The target is a sigma-70 family RNA polymerase sigma factor.

Target sequence: MTDRNPRSAEPPPRPGEPADLPPDVPVEFAAFCELHRPRYLSYARVWLPERAEAAAAVQQAFAEIAVHWRELLGSSNPTAHAWQILRGTVAERTRHPVPAAPDRHPADDDLAILHYVVGLAAPEIADVIGTDTASVAGRLRRTMLREASGW

Starting minibinder sequence: SEEKEEKREKLIKEFREVWNEVKSKGLSEEEIEKKIEKFLEELEKLDEEKLEKFLDKFEKYLEKVKSAKTPAERALAFARIMFFMSAPDEILNQ

Modelled complex:
Amino acid sequence: MTDRNPRSAEPPPRPGEPADLPPDVPVEFAAFCELHRPRYLSYARVWLPERAEAAAAVQQAFAEIAVHWRELLGSSNPTAHAWQILRGTVAERTRHPVPAAPDRHPADDDLAILHYVVGLAAPEIADVIGTDTASVAGRLRRTMLREASGW
Amino acid sequence: SEEKEEKREKLIKEFREVWNEVKSKGLSEEEIEKKIEKFLEELEKLDEEKLEKFLDKFEKYLEKVKSAKTPAERALAFARIMFFMSAPDEILNQ
Repeated sequence: MTDRNPRSAEPPPRPGEPADLPPDVPVEFAAFCELHRPRYLSYARVWLPERAEAAAAVQQAFAEIAVHWRELLGSSNPTAHAWQILRGTVAERTRHPVPAAPDRHPADDDLAILHYVVGLAAPEIADVIGTDTASVAGRLRRTMLREASGW
Repeated sequence: SEEKEEKREKLIKEFREVWNEVKSKGLSEEEIEKKIEKFLEELEKLDEEKLEKFLDKFEKYLEKVKSAKTPAERALAFARIMFFMSAPDEILNQ
């Protein structure tokens, strides 16, 4: 049993295919998509208010994740990698990005959006972005204090 | 005072209008109304000077949401308002 991953079945999904692929996709990938789709979509709609555009961005991100699924599973943090693919896809499609500023951290902006706009609790955010609850809570508190200093 | 009560009511109405514009997000109307109720309870705990300072600042943040040029800027400004509504006394004590 030296080859843990022989491919005797159909090849992996081609790039650009919808995230809701035929039954021959790995069951683990289908489960990942079902778990993350609602929260990925809620995030995407903040940046892409048109329903079809947000759905297309999430579908494109899932297609990219599908192409690299086995490499992702072998990485140190598949969930965080998948989240970065979604962030990048949404950013590419956003026509009017928020201007950069020296004190802004886009990842902290994402946490504030996920928490206060999407309505996720810190453990749920941690599950979405691939980190631990304490890290999310600490970063949200730092963001809160930074905003308060601007009173 | 009567002026502060009137201003508070006006700002809450404006907050609801802003939330309705951002409403494609995951928070339900029930969740928002509970946050407003708790917010009003916290405001009642502030003395007159603190209340005036807080309402002036809250109004400025509402104007930032209204003047936002993009949905993303509006969402970020709205996140700030939600933060300030959650802990008015803590914000003033910074």

All structures and outcomes described here are computed predictions, and binding has not been measured.

## Variant 1: p.Lys57Val

Binder Lys57, in helix 3, lies against target Trp151 and hydrogen-bonds to its backbone. Replacing it with valine is predicted to weaken binding, and the starting design is retained. The variant cannot be placed reliably on the target, perhaps because valine has neither the reach nor the side-chain hydrogen-bond donor of lysine.

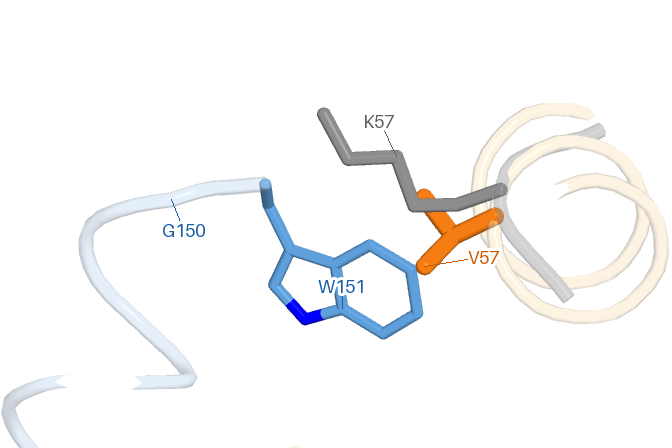
p.Lys57Val overlaid on the earlier pose, with the old side chain in gray, the new one in orange, and target Gly150 and Trp151 in blue. The close-ups each come from a single predicted structure, whose polar contacts are dashed; the description keeps to bonds found in a majority of the models.

## Variant 2: p.Ile91Tyr

Near the end of helix 4, binder Ile91 contacts target Ala148 and Trp151. With tyrosine here, the modelled interface deteriorates, and the mutation is dropped. The binding geometry becomes uncertain; the larger, more polar ring may fit poorly beside the tryptophan.

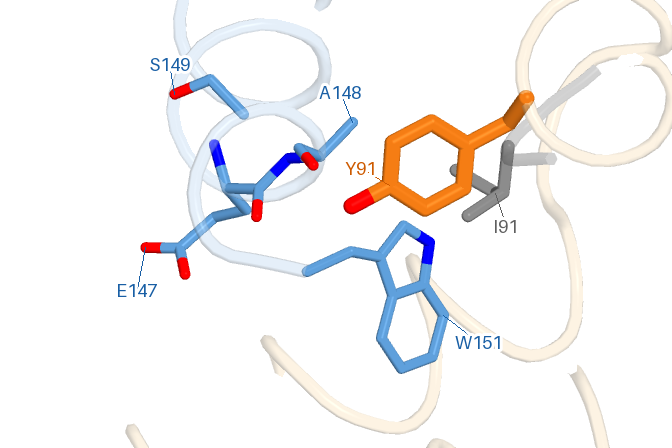
p.Ile91Tyr overlaid on the earlier pose, with target Ala148 and Trp151.

## Variant 3: p.Gly26Ala

Gly26, in a binder loop, grazes target Val117 and Val118. Alanine leaves predicted binding about the same and is not adopted. Its methyl group rests on target Val118, while binder Leu27 loses contact with target Gly119, so gains and losses may cancel.

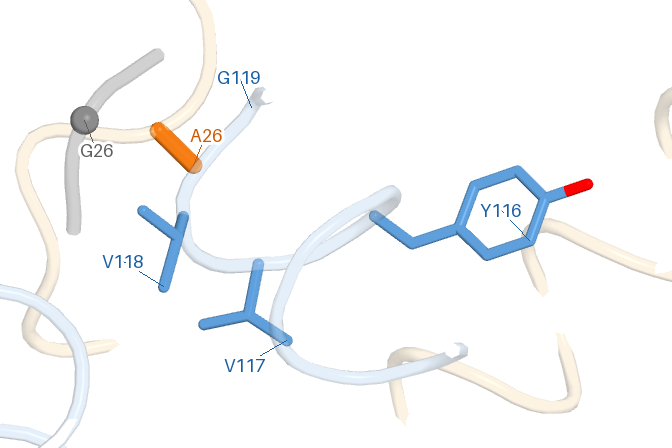
p.Gly26Ala with target Val117, Val118 and Gly119.

## Variant 4: p.Ala79Tyr

Binder Ala79, in helix 4, sits against target Ala112 and Tyr116. Tyrosine is predicted to weaken binding greatly, so alanine stays. No dependable binding mode emerges. The helix probably approaches the target too closely here to admit an aromatic ring.

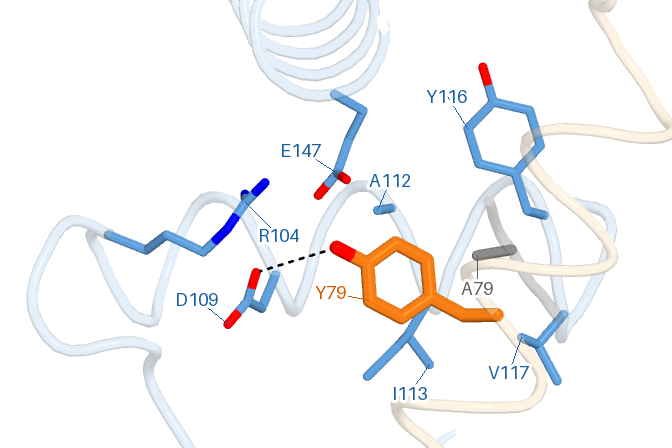
p.Ala79Tyr with target Ala112, Ile113 and Tyr116.

## Variant 5: p.Phe78Gln

Binder Phe78, also in helix 4, makes only marginal contact with target Tyr116 and Val117. The modelled interface deteriorates with glutamine, which is discarded. The variant's placement is uncertain, but a polar amide may disturb hydrophobic packing that supports the helix.

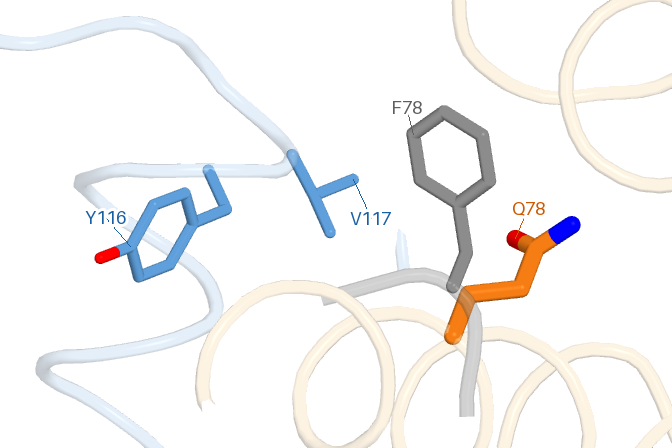
p.Phe78Gln with target Tyr116 and Val117.

## Variant 6: p.Leu76Ala

From helix 4, binder Leu76 reaches target Val98, Asp109 and Ile113. Shortening it to alanine is predicted to weaken binding, and leucine is kept. The complex is no longer well defined, plausibly because a methyl group cannot fill the space that leucine occupies.

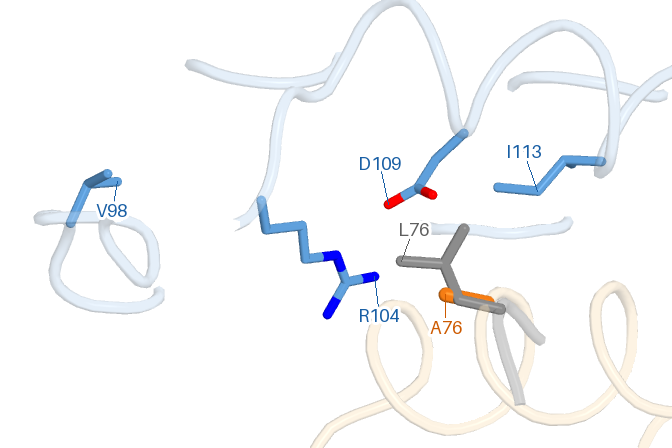
p.Leu76Ala with target Val98, Asp109 and Ile113.

## Variant 7: p.Phe78Ile

Isoleucine replaces binder Phe78, which skims target Tyr116 and Val117. The modelled interface is about as good as before, and the starting design remains the best so far. Ile78 has no persistent target contact. Taken with the glutamine variant, this suggests that hydrophobicity matters more here than aromatic contact with the target.

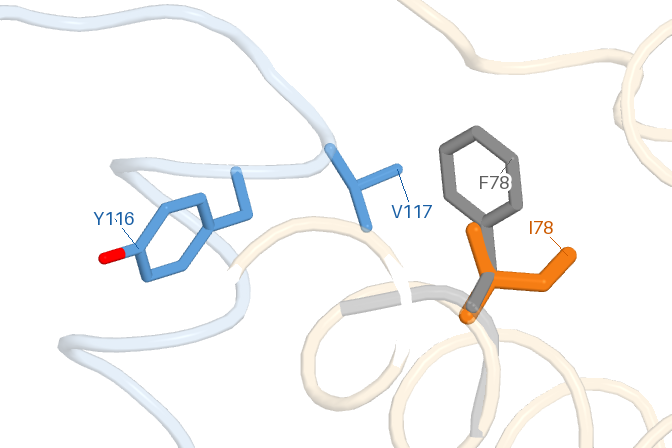
p.Phe78Ile with target Tyr116 and Val117.

## Variant 8: p.Arg80His

Binder Arg80, in helix 4, lies along target Glu147 and forms a salt bridge with it. Histidine makes little difference to predicted binding and is not carried forward. It contacts target Met144 and Glu147 without the salt bridge, so added packing may offset the lost charge pairing.

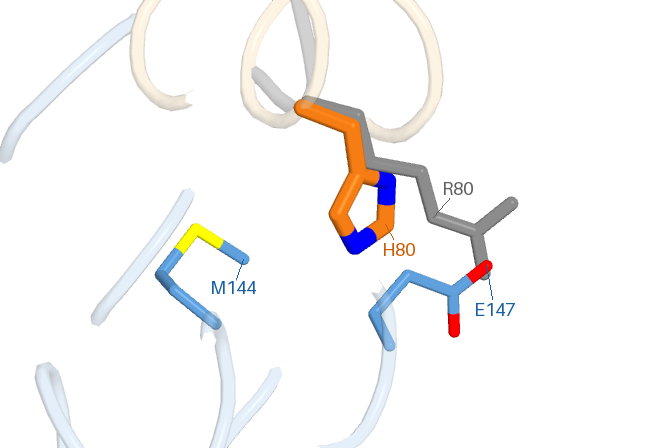
p.Arg80His with target Met144 and Glu147.

## Variant 9: p.Ser86Glu

Binder Ser86, in helix 4, has no consistent target contact. With glutamate the modelled interface improves, making this the best design so far. Glu86 packs against and hydrogen-bonds to target Tyr116, while binder Phe83 gains contacts with target Ala112, Leu140 and Thr143. The longer side chain probably brings an acceptor within reach of the tyrosine hydroxyl.

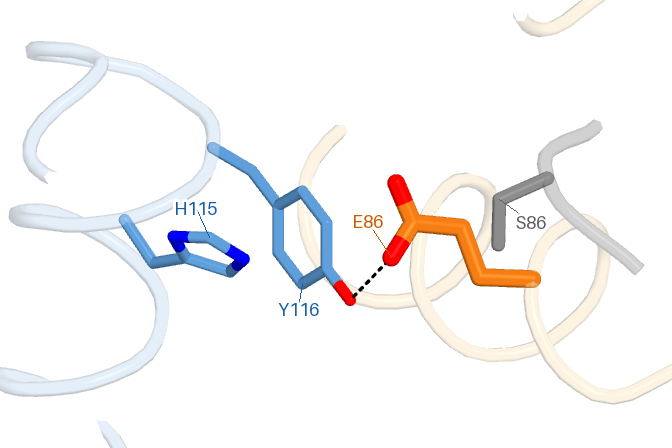
p.Ser86Glu with target His115 and Tyr116.

## Variant 10: p.Phe83Ala

Binder Phe83, in helix 4, now touches target Ala112, Tyr116, Leu140, Thr143 and Met144. Alanine is predicted to strengthen binding greatly and joins p.Ser86Glu in the best design so far.

Ala83 keeps only the Tyr116 contact, and binder Ile91 leaves target Ala148. However, binder Lys57 gains hydrogen bonds to the target backbone at Glu147 and Ser149, as does binder Tyr61 at Glu147. Despite its extensive contacts, the phenyl ring may have been holding the surfaces apart.

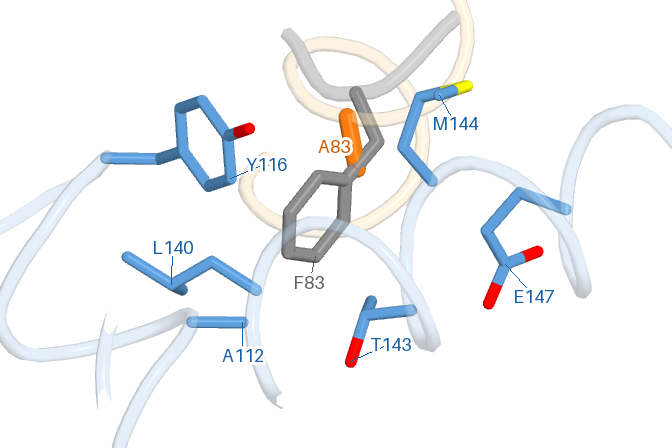
p.Phe83Ala with target Ala112, Tyr116, Leu140, Thr143 and Met144.

## Variant 11: p.Ala83Pro

The new binder Ala83, resting on target Tyr116, becomes proline. The modelled interface deteriorates sharply, so alanine stays. Pro83 contacts target Tyr116 and Met144, but binder Lys57 loses its hydrogen bonds to target Glu147 and Ser149. Proline lacks a backbone amide hydrogen and probably distorts the middle of the helix.

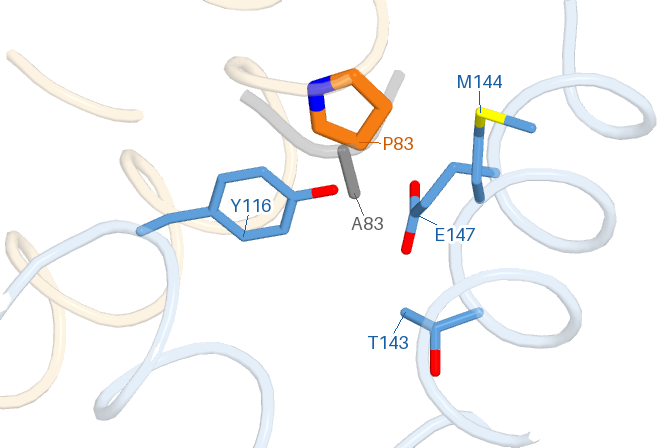
p.Ala83Pro with target Tyr116, Met144 and Glu147.

## Variant 12: p.Met82Pro

Binder Met82 also meets target Tyr116 from helix 4. Proline here is predicted to weaken binding severely and is rejected. The Tyr116 contact persists and binder Trp19 and Ser24 gain hydrogen bonds to the target, but binder Lys57 and Tyr61 lose their recently acquired ones. A distorted helix may shift how the whole binder sits.

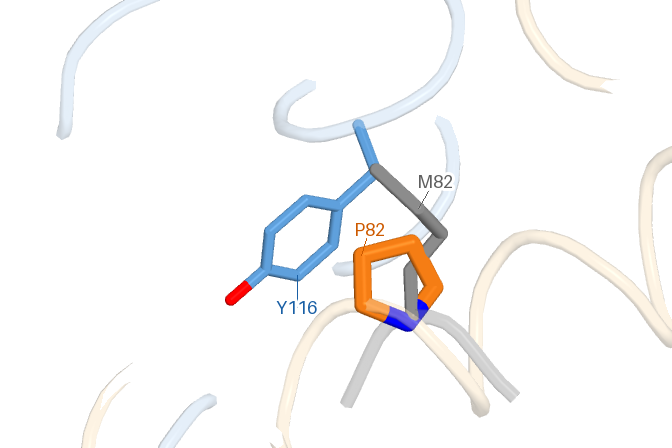
p.Met82Pro with target Tyr116.

## Variant 13: p.Ala75Gly

Early in helix 4, binder Ala75 lightly touches target Val46, Ile113 and Val117. On mutation to glycine the modelled interface deteriorates, and alanine is retained. Gly75 only brushes target Val117. Removing the methyl group likely costs both packing and helix stability.

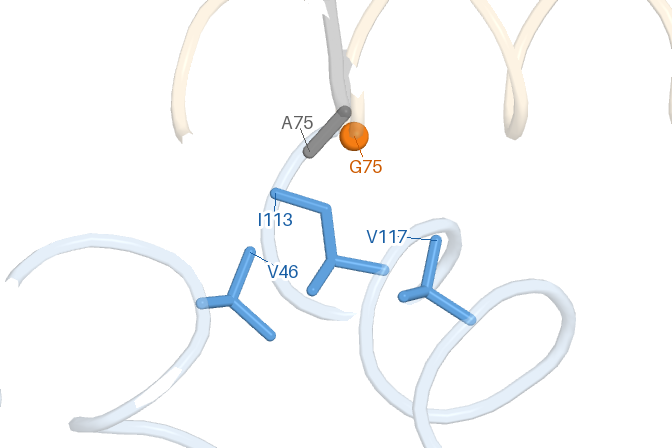
p.Ala75Gly with target Val46, Ile113 and Val117.

## Variant 14: p.Ala75Glu

The same binder alanine, bordering target Val46, Ile113 and Val117, becomes glutamate. This is predicted to weaken binding and is not kept. Glu75 rests against target Val46, while binder Arg80 loses its salt bridge and hydrogen bond to target Asp103. A carboxylate probably suits this hydrophobic patch poorly.

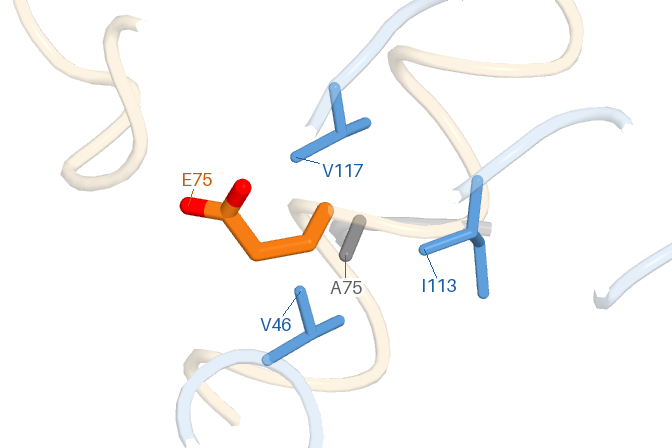
p.Ala75Glu with target Val46, Ile113 and Val117.

## Variant 15: p.Leu76Glu

In the best design so far, binder Leu76 lies against target Arg104 and Asp109. The modelled interface deteriorates greatly with glutamate, which is discarded. Glu76 contacts target Trp47 and forms a salt bridge with Arg104, but sits near the negative Asp109. Repulsion and the cost of burying a charge may outweigh the new pairing.

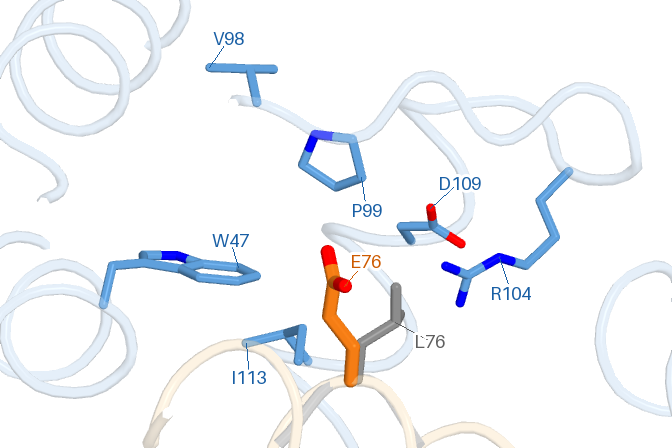
p.Leu76Glu with target Trp47, Arg104 and Asp109.

## Variant 16: p.Leu76Arg

Arginine replaces binder Leu76 beside target Arg104 and Asp109. The mutation is predicted to weaken binding by a large margin, so leucine remains. Arg76 forms a salt bridge with target Asp109, but, as with Glu76, binder Arg80 loses its hydrogen bond to the backbone of target Asp103. A site flanked by both charges appears to prefer a sizeable neutral side chain.

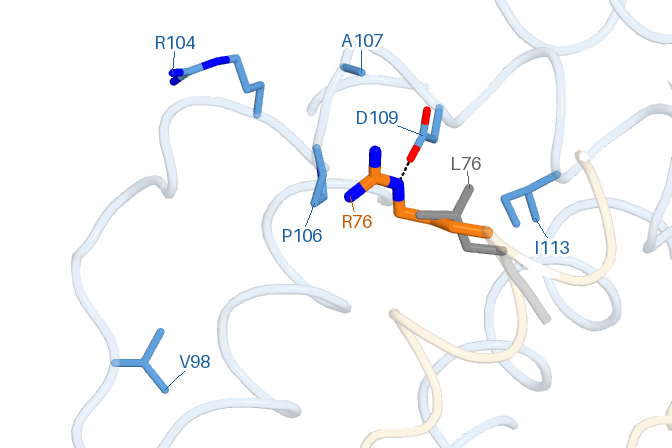
p.Leu76Arg with target Arg104, Asp109 and Ile113.

## Variant 17: p.Phe39Met

Binder Phe39, in helix 2, makes no sustained target contact. Methionine improves the modelled interface and is added to the best design so far. Met39 also stays off the target, yet the backbone of binder Lys50 gains a hydrogen bond to target Trp151, and binder Ala87 meets target Met144 and Trp151. Repacking within the binder is possible, but direct contacts do not explain the result.

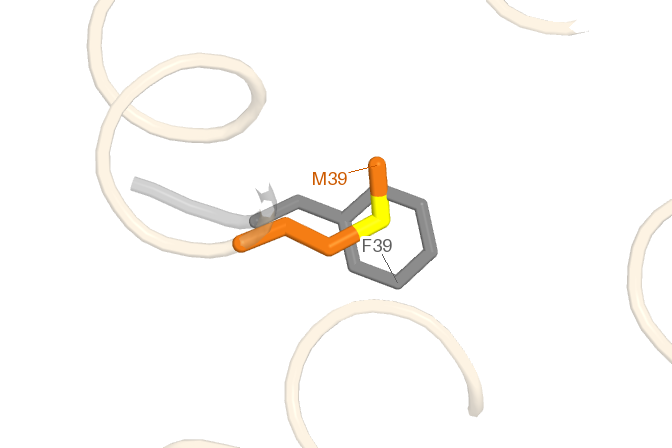
p.Phe39Met, with no target residue close enough to be drawn.

## Variant 18: p.Glu73Pro

Binder Glu73, in the first turn of helix 4, now only grazes target Val98 and Pro99. Predicted binding is essentially unchanged with proline, which is not adopted. Pro73 rests on target Val98. Proline is probably tolerated because a helix's first turn does not need this backbone amide hydrogen.

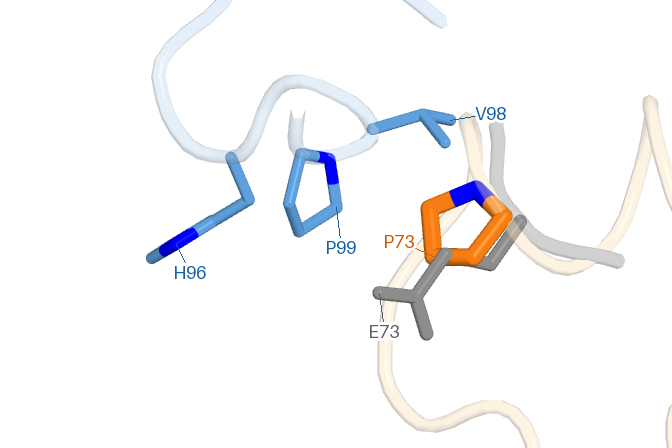
p.Glu73Pro with target His96, Val98 and Pro99.

## Final design

The best design overall combines p.Ser86Glu, p.Phe83Ala and p.Phe39Met. Its interface is confidently predicted and greatly improved over that of the starting model.

Final sequence: SEEKEEKREKLIKEFREVWNEVKSKGLSEEEIEKKIEKMLEELEKLDEEKLEKFLDKFEKYLEKVKSAKTPAERALAFARIMAFMEAPDEILNQ

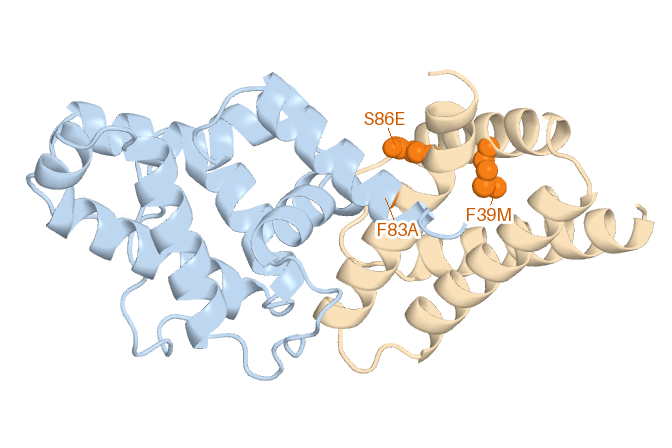
The final complex, with the target in pale blue, the binder in pale orange and the side chains that differ from the start as orange spheres.

## What the predictions favor

Binder helix 4 carries most of the interface. The predictions favor alanine at positions 75, 79 and 83, facing the target helix around Ala112, Ile113 and Tyr116. They also favor leucine at 76, against target Arg104 and Asp109, and a long hydrogen-bond acceptor such as glutamate at 86, which joins binder Met82 on target Tyr116. Binder Arg80 pairs with target Asp103, Asp109 and Glu147, although histidine does about as well in the starting design. Binder Glu90, never varied, pairs with target Arg141.

Toward the target's C terminus, the models favor hydrogen-bond donors at binder Lys57 and Tyr61, and packing around target Trp151 that includes binder Ile91. Away from direct contact, they prefer a hydrophobic residue at binder position 78 and methionine over phenylalanine at 39.

The predictions disfavor aromatic bulk at binder positions 79, 83 and 91, charge or truncation at 76, glycine or glutamate at 75, valine at 57, and proline in the middle of helix 4. Extra contacts at one residue appear to matter less than letting the whole binder settle against the target.